Mutating a nanobody against a Methanocella acetyltransferase

The starting design is a nanobody modelled against the N-terminal stretch and a neighbouring helix of a GNAT-family acetyltransferase from Methanocella. Every structure and outcome here comes from computation, and no binding has been measured.

Target sequence: MTDDVPITITPERPDTPDSLALIAELSRYIAPLYPHDSEHGLTPEEMVREGVAFFIIRSNGIPAGCGGVRFQGTEYGEIMRMYIRPEYRGQGLGKIVLKHLEEYSWEHGVKSLRLKTGIYQPEALGLYERLGYRLIPPFGSYRAHPLNRYYEKIRP

Starting nanobody: QVQLQESGGGLVQAGGSLRLSCAASGRTISTKSVGWFRQAPGKEREFVAAIFPLLDSTKYVDSVKGRFTISRDNSKNTVYLEMNSLKPEDTAVYYCGAAEEVLVNKLLPKDVDYWGQGTQVTVSS

Backbone model:
Amino acid sequence: MTDDVPITITPERPDTPDSLALIAELSRYIAPLYPHDSEHGLTPEEMVREGVAFFIIRSNGIPAGCGGVRFQGTEYGEIMRMYIRPEYRGQGLGKIVLKHLEEYSWEHGVKSLRLKTGIYQPEALGLYERLGYRLIPPFGSYRAHPLNRYYEKIRP
Amino acid sequence: QVQLQESGGGLVQAGGSLRLSCAASGRTISTKSVGWFRQAPGKEREFVAAIFPLLDSTKYVDSVKGRFTISRDNSKNTVYLEMNSLKPEDTAVYYCGAAEEVLVNKLLPKDVDYWGQGTQVTVSS
């Protein structure tokens, strides 16, 4: 086929079977990197309760990754649960999810996007920095930790 | 609720040019994937061109590449199709279509949630 494989992004509850699988995979990937933090933040149930906007990116109809955002009024949105399955990496899908979360969030009127990530995810750090995210101090209820990094992108 | 209204069709001689407009009302389409499709008599509606705002990219069917250009003006909530070097085989009713789902790189008729009424383009030899 000479055409590109179809790529779509759809909103989805964090507690559907596809969402649960992706979140569990991310948690398994993250856990050995950050033994100081159980981390993943919110459980799928908490994400539903707190109104996290969650999205799945699909390649040819097959779930390839996800990302979500939770708004704090109009002050900022917090990006969370960014994950691309290993077999789909190297195709720019992480950038596509991030750009979608940005457009979704700017449409909802927030002034900036923030996130927490870690030093052992250098590909993620590079992606955020290339797309205009800059380091910030911890925000909300987060505390400083040598392995954590906090980023922000101001609405353009 | 999005309503789409095409305009700019008409009769033109081969080699001529037309610009089609797809004006949206009800809601903004600046974040939506929007495409042009065409249907000649007795044929199925076929893809012509689409604009995908997420990566700011465009796609065209091979037969119109280099001759047609899709663009948008978000301040007017309008998508355009500039058609140059028109050929008799471009004769068709042209439809504007928009998808509610975020589509990154491909827009098929089955993905379209909002269609316009169509505008006739007739290219005489």

Residues are numbered sequentially along each chain, without an antibody numbering scheme. The binder's CDR3 runs alongside the target strand from I7 to T10, with V102 and V104 making backbone hydrogen bonds to the target's I9 and I7. From CDR2, L54 and L55 rest on the target helix carrying I96, K99, H100 and E103. The binder's K59 and K106 form salt bridges with D4 and D3, respectively, near the target's N-terminus.

Each variant is compared with the reference, meaning the best design so far.

Q: The binder's L103, in CDR3, lies against the target's T8. What does L103Y do?

A: Predicted affinity falls sharply, and the variant cannot be placed on the target with confidence. A bulky, rigid ring may fit poorly between the two residues that pair with the target strand.

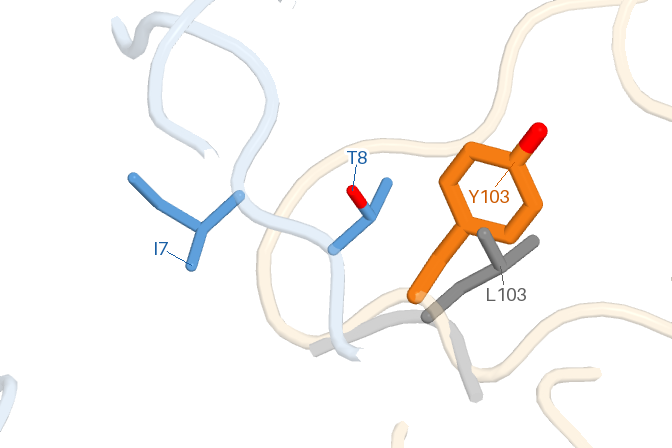
L103Y beside the target's I7 and T8, with the old side chain in gray, the new one in orange and target residues in blue. These views use one predicted model apiece and draw its polar contacts as dashes; the discussion ignores those that don't recur across predictions.

Q: The binder's V104 pairs its backbone with the target's I7, and its side chain meets I7 and I96. How does V104L fare?

A: It is a much poorer predicted binder, with no reliable docking. Leucine is also hydrophobic, but it is longer and branches farther out, which may not suit the space between strand and helix.

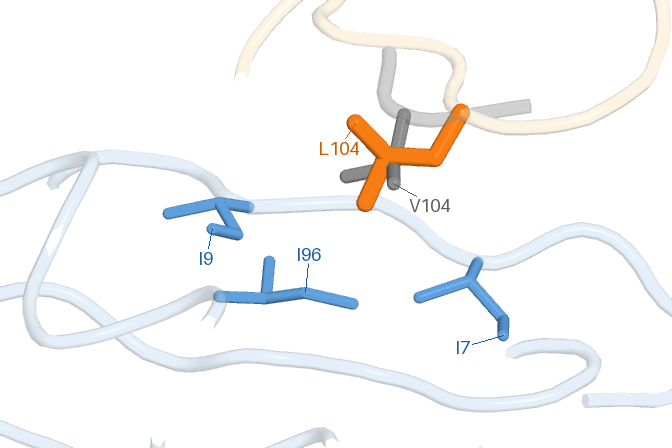
V104L with the target's I7, I9 and I96.

Q: In CDR2, L54 leans on K99, H100 and E103 of the target helix. What follows from L54F?

A: Predicted affinity is far lower, and the binding position becomes uncertain. Leucine can nestle against the carbon portions of these polar side chains, where a broad, flat ring perhaps cannot.

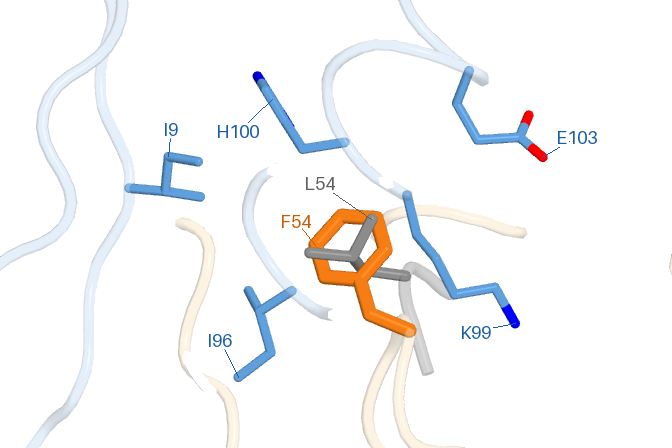
L54F with the target's I9, I96, K99, H100 and E103.

Q: CDR3's N105 touches the target's I7 and hydrogen bonds to the backbone of V5 and I7. What happens with N105L?

A: Predicted affinity drops steeply, and no convincing complex emerges. Leucine is close to asparagine in size but has no amide, so it would probably cover the target's polar backbone groups without satisfying them.

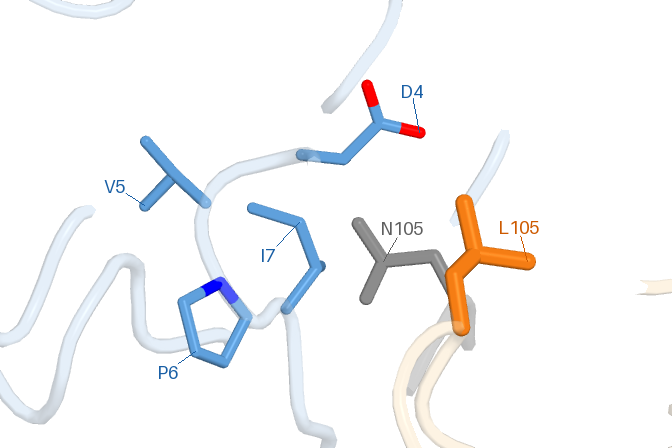
N105L laid onto the earlier design's pose, near the target's D4, V5, P6 and I7.

Q: V104T puts a hydroxyl in place of one methyl on the binder valine that meets the target's I7 and I96. What is the result?

A: The variant is a far poorer predicted binder and has no dependable pose. Threonine has nearly valine's shape, so the likely cost is a polar group set among hydrophobic side chains.

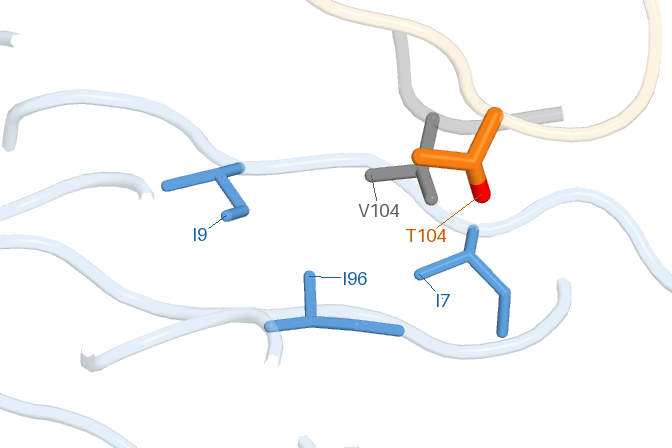
V104T placed on the earlier design's pose, with the target's I7, I9 and I96.

Q: The binder's V102 pairs with the backbone of the target's I9 and contacts I9 and H100. What about V102H?

A: Predicted affinity is much lower, and the nanobody's placement is left in doubt. Valine favors an extended strand and suits an isoleucine neighbour, while the larger, polar histidine may disturb both pairing and packing.

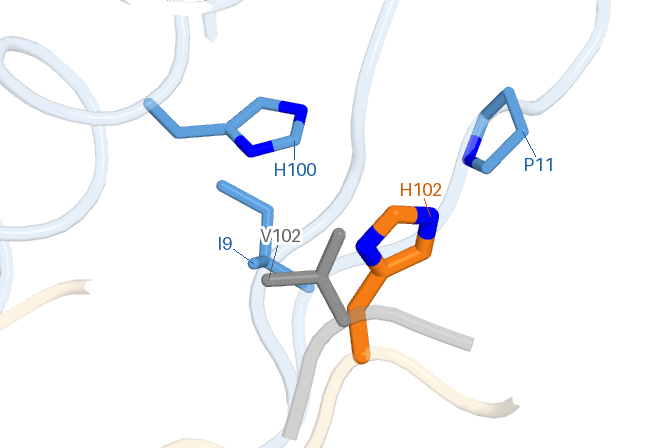
V102H with the target's I9, P11 and H100.

Q: What does L103M do to the binder position that rests on the target's T8?

A: Predicted affinity rises, and this variant becomes the reference. M103 lies against T8 just as leucine did, so the contacts alone do not explain the gain. The position seems to accept a moderately sized aliphatic side chain more readily than tyrosine's ring.

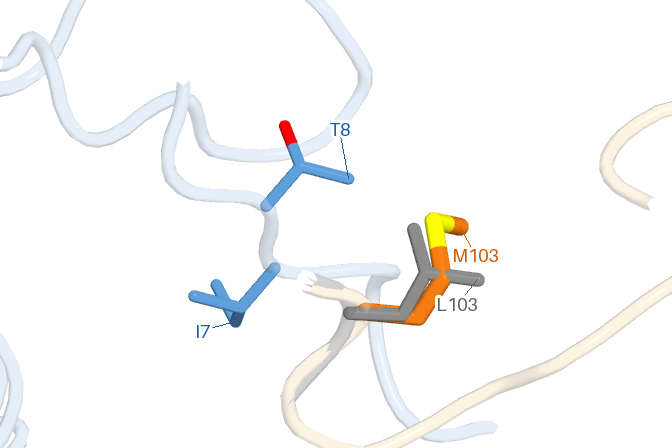
L103M next to the target's I7 and T8.

Q: With M103 in place, the binder's V104 touches the target's I7, I9 and I96 and still pairs with I7. How does V104I compare?

A: It is a much poorer predicted binder, lacking a trustworthy pose. Isoleucine keeps valine's branching and hydrophobic character and adds just one carbon, which suggests very little spare room.

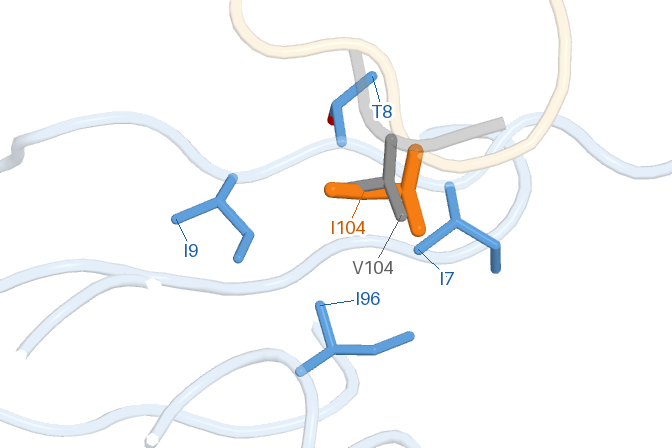
V104I among the target's I7, T8, I9 and I96.

Q: The binder's M103 sits against the target's T8. What comes of M103I?

A: Predicted affinity is about the same, and the reference keeps methionine. I103 only grazes the target's I7 and T8. Since a branched residue with such light contact does comparably well, neither methionine's flexibility nor close packing on T8 appears essential.

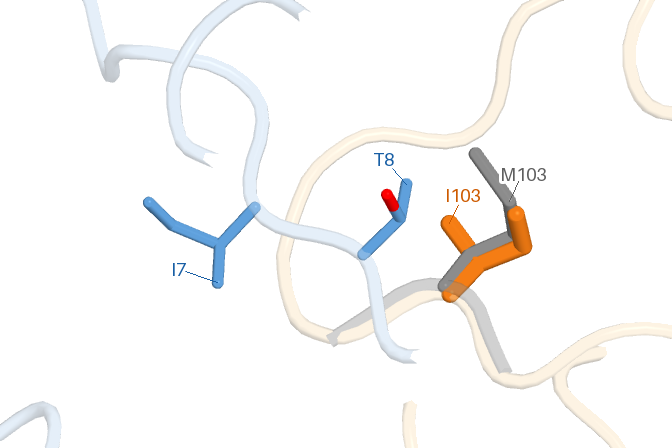
M103I alongside the target's I7 and T8.

Q: In the reference, CDR3's K106 rests on the target's P6 and hydrogen bonds to the backbone of D4. What is the effect of K106R?

A: This is a better predicted binder, and R106 is carried forward. Arginine stays on P6 but lacks the bond to D4. New contacts appear at the target helix, where the binder's T31 touches E103 and hydrogen bonds to E107, and L54 makes a backbone hydrogen bond to K99. The benefit may therefore come from a small adjustment in how the whole nanobody sits.

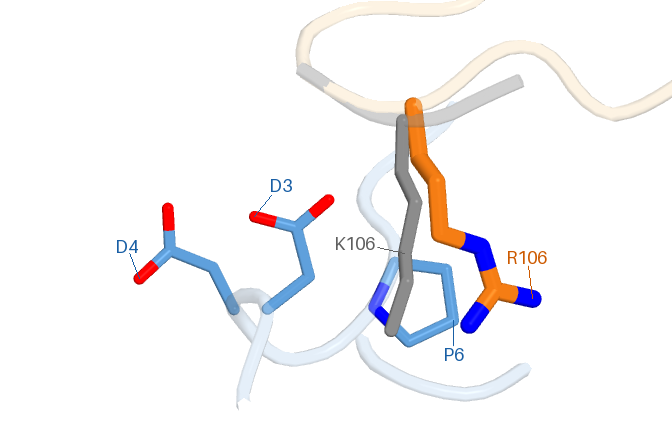
K106R near the target's D3, D4 and P6.

Q: E101, in CDR3, now contacts the target's T10. How does E101T turn out?

A: Predicted affinity is higher, making this variant the reference. T101 lies against the target's T8 instead. Threonine favors strand conformations and may steady the segment that pairs with the target. Removing a negative charge could also help near the target's acidic N-terminal region.

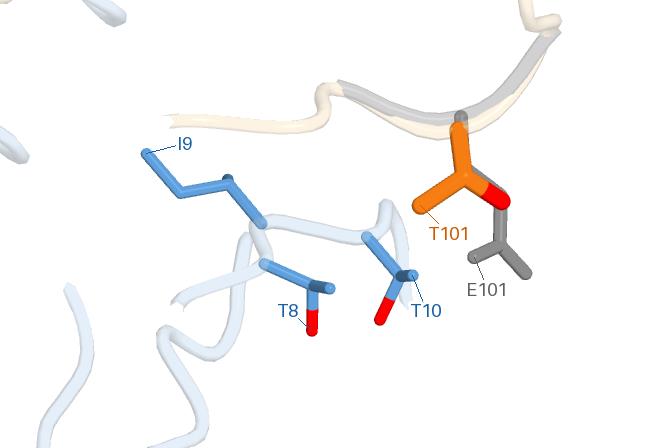
E101T with the target's T8, I9 and T10.

Q: The binder's V104, still paired with the target's I7, now touches I7, T8, I9 and I96. What does V104K bring?

A: Predicted affinity falls a long way, and the model finds no arrangement it trusts. Lysine probably brings both excess length and an unwelcome charge to this hydrophobic patch.

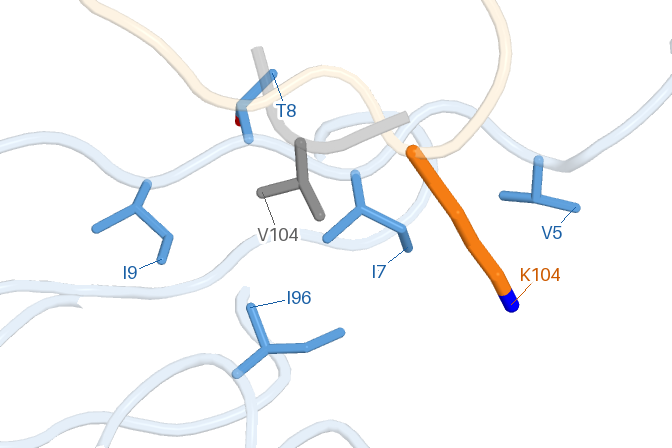
V104K overlaid on the earlier design's pose, with the target's V5, I7, T8, I9 and I96.

Q: S30, in the binder's CDR1, has no lasting contact with the target. What happens with S30G?

A: Predicted affinity is essentially unchanged, so serine stays. G30 brushes the target's E103 and E107, while the binder's T31 loses its hydrogen bond to E107. That bond, at the rim of the interface, may contribute little on its own.

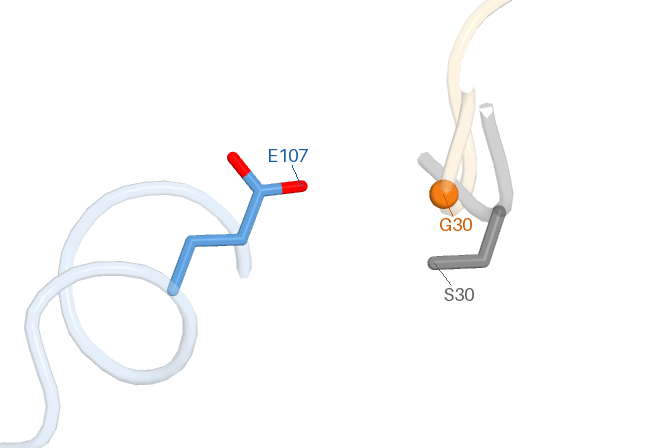
S30G near the target's E107.

Q: V104W sets tryptophan where the binder's valine meets the target's I7, T8, I9 and I96. How does it fare?

A: The variant is a far poorer predicted binder, with no credible docked position. The indole ring is probably too large to fit while the two backbones stay close enough to pair.

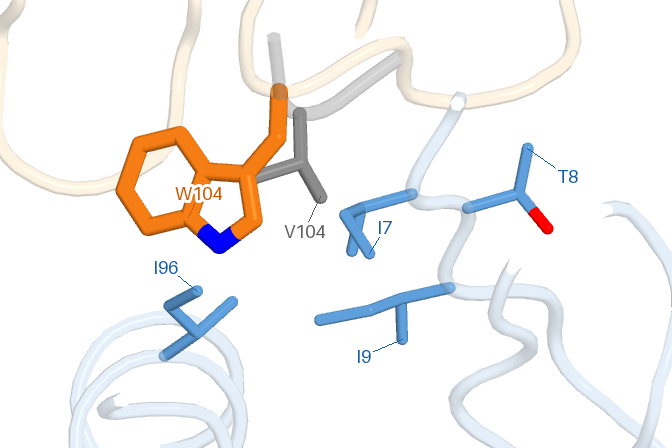
V104W with the target's I7, T8, I9 and I96.

Q: And V104M, which offers an unbranched, flexible side chain to those same target residues?

A: Predicted affinity is much lower. M104 keeps the backbone pairing with I7 and touches I7 and I96, but no longer meets T8 or I9. The binder's K59 also loses its salt bridge to the target's D4. Methionine can apparently bend into the site without reproducing valine's compact fit.

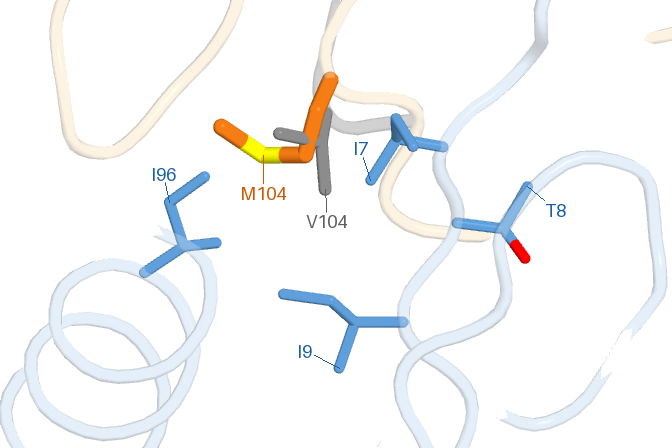
M104 replacing V104, with the target's I7, T8, I9 and I96.

Q: The binder's N105 still lies on the target's I7 and bonds to the backbone of V5 and I7. What does N105G do?

A: Predicted affinity falls heavily. The nanobody shifts position, G105 makes only glancing contact with the target's D4, and the binder's V104 loses touch with T8 and I9. Together with the leucine result, this suggests that asparagine's hydrogen bonds hold CDR3 in register.

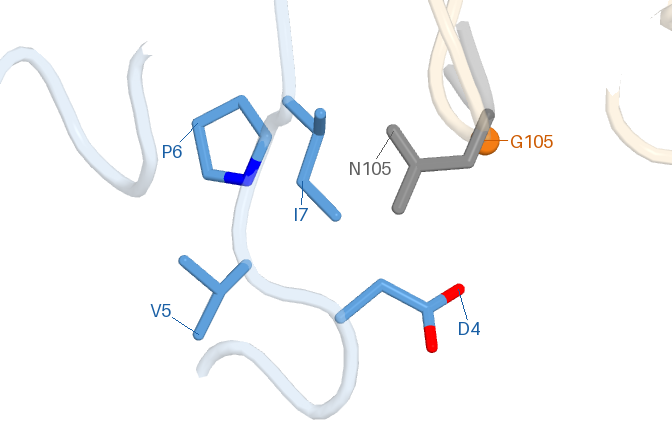
N105G beside the target's D4, V5, P6 and I7.

The best design overall carries E101T, L103M and K106R. It is a far better predicted binder than the starting design, and its interface is modelled with confidence.

Final nanobody: QVQLQESGGGLVQAGGSLRLSCAASGRTISTKSVGWFRQAPGKEREFVAAIFPLLDSTKYVDSVKGRFTISRDNSKNTVYLEMNSLKPEDTAVYYCGAAETVMVNRLLPKDVDYWGQGTQVTVSS

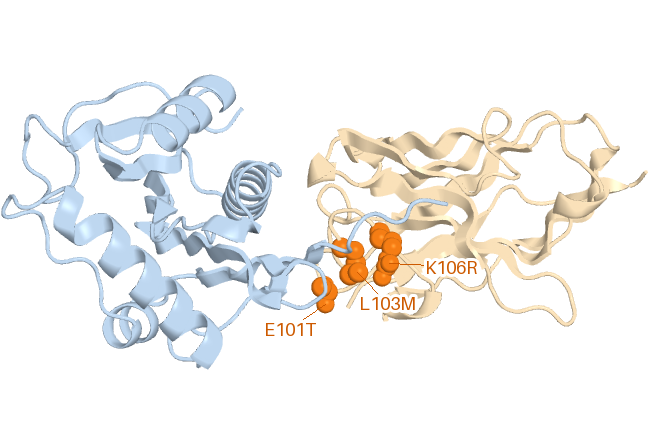
The whole final complex, with the target in pale blue, the binder in pale orange and the side chains that differ from the start as orange spheres.

For this target, the predictions favor a CDR3 that pairs with the strand at I7 and I9 through small, branched, hydrophobic residues. Valine at binder position 104 fits among the target's I7, I9 and I96, and every replacement tried, whether larger, polar or charged, lowers predicted affinity sharply. Valine is also preferred to histidine at 102. Asparagine at 105 supplies hydrogen bonds to the target's backbone that leucine and glycine side chains cannot.

There is more freedom around this core. Binder position 103, over the target's T8, does best with methionine or isoleucine. Threonine is favored over glutamate at 101, and arginine over lysine at 106, against the target's P6. Position 30 accepts serine or glycine.

On the target helix, the model favors leucine at binder position 54, against K99 and H100. The final design also places L55 on the target's I96, T31 by E103 and E107, and D56 and K59 in salt bridges with K99 and D4, though these binder positions are untested by mutation. The changes to avoid, by these predictions, are aromatic rings at 54, 102 and 103, added bulk or polarity at 104, and loss of the amide at 105.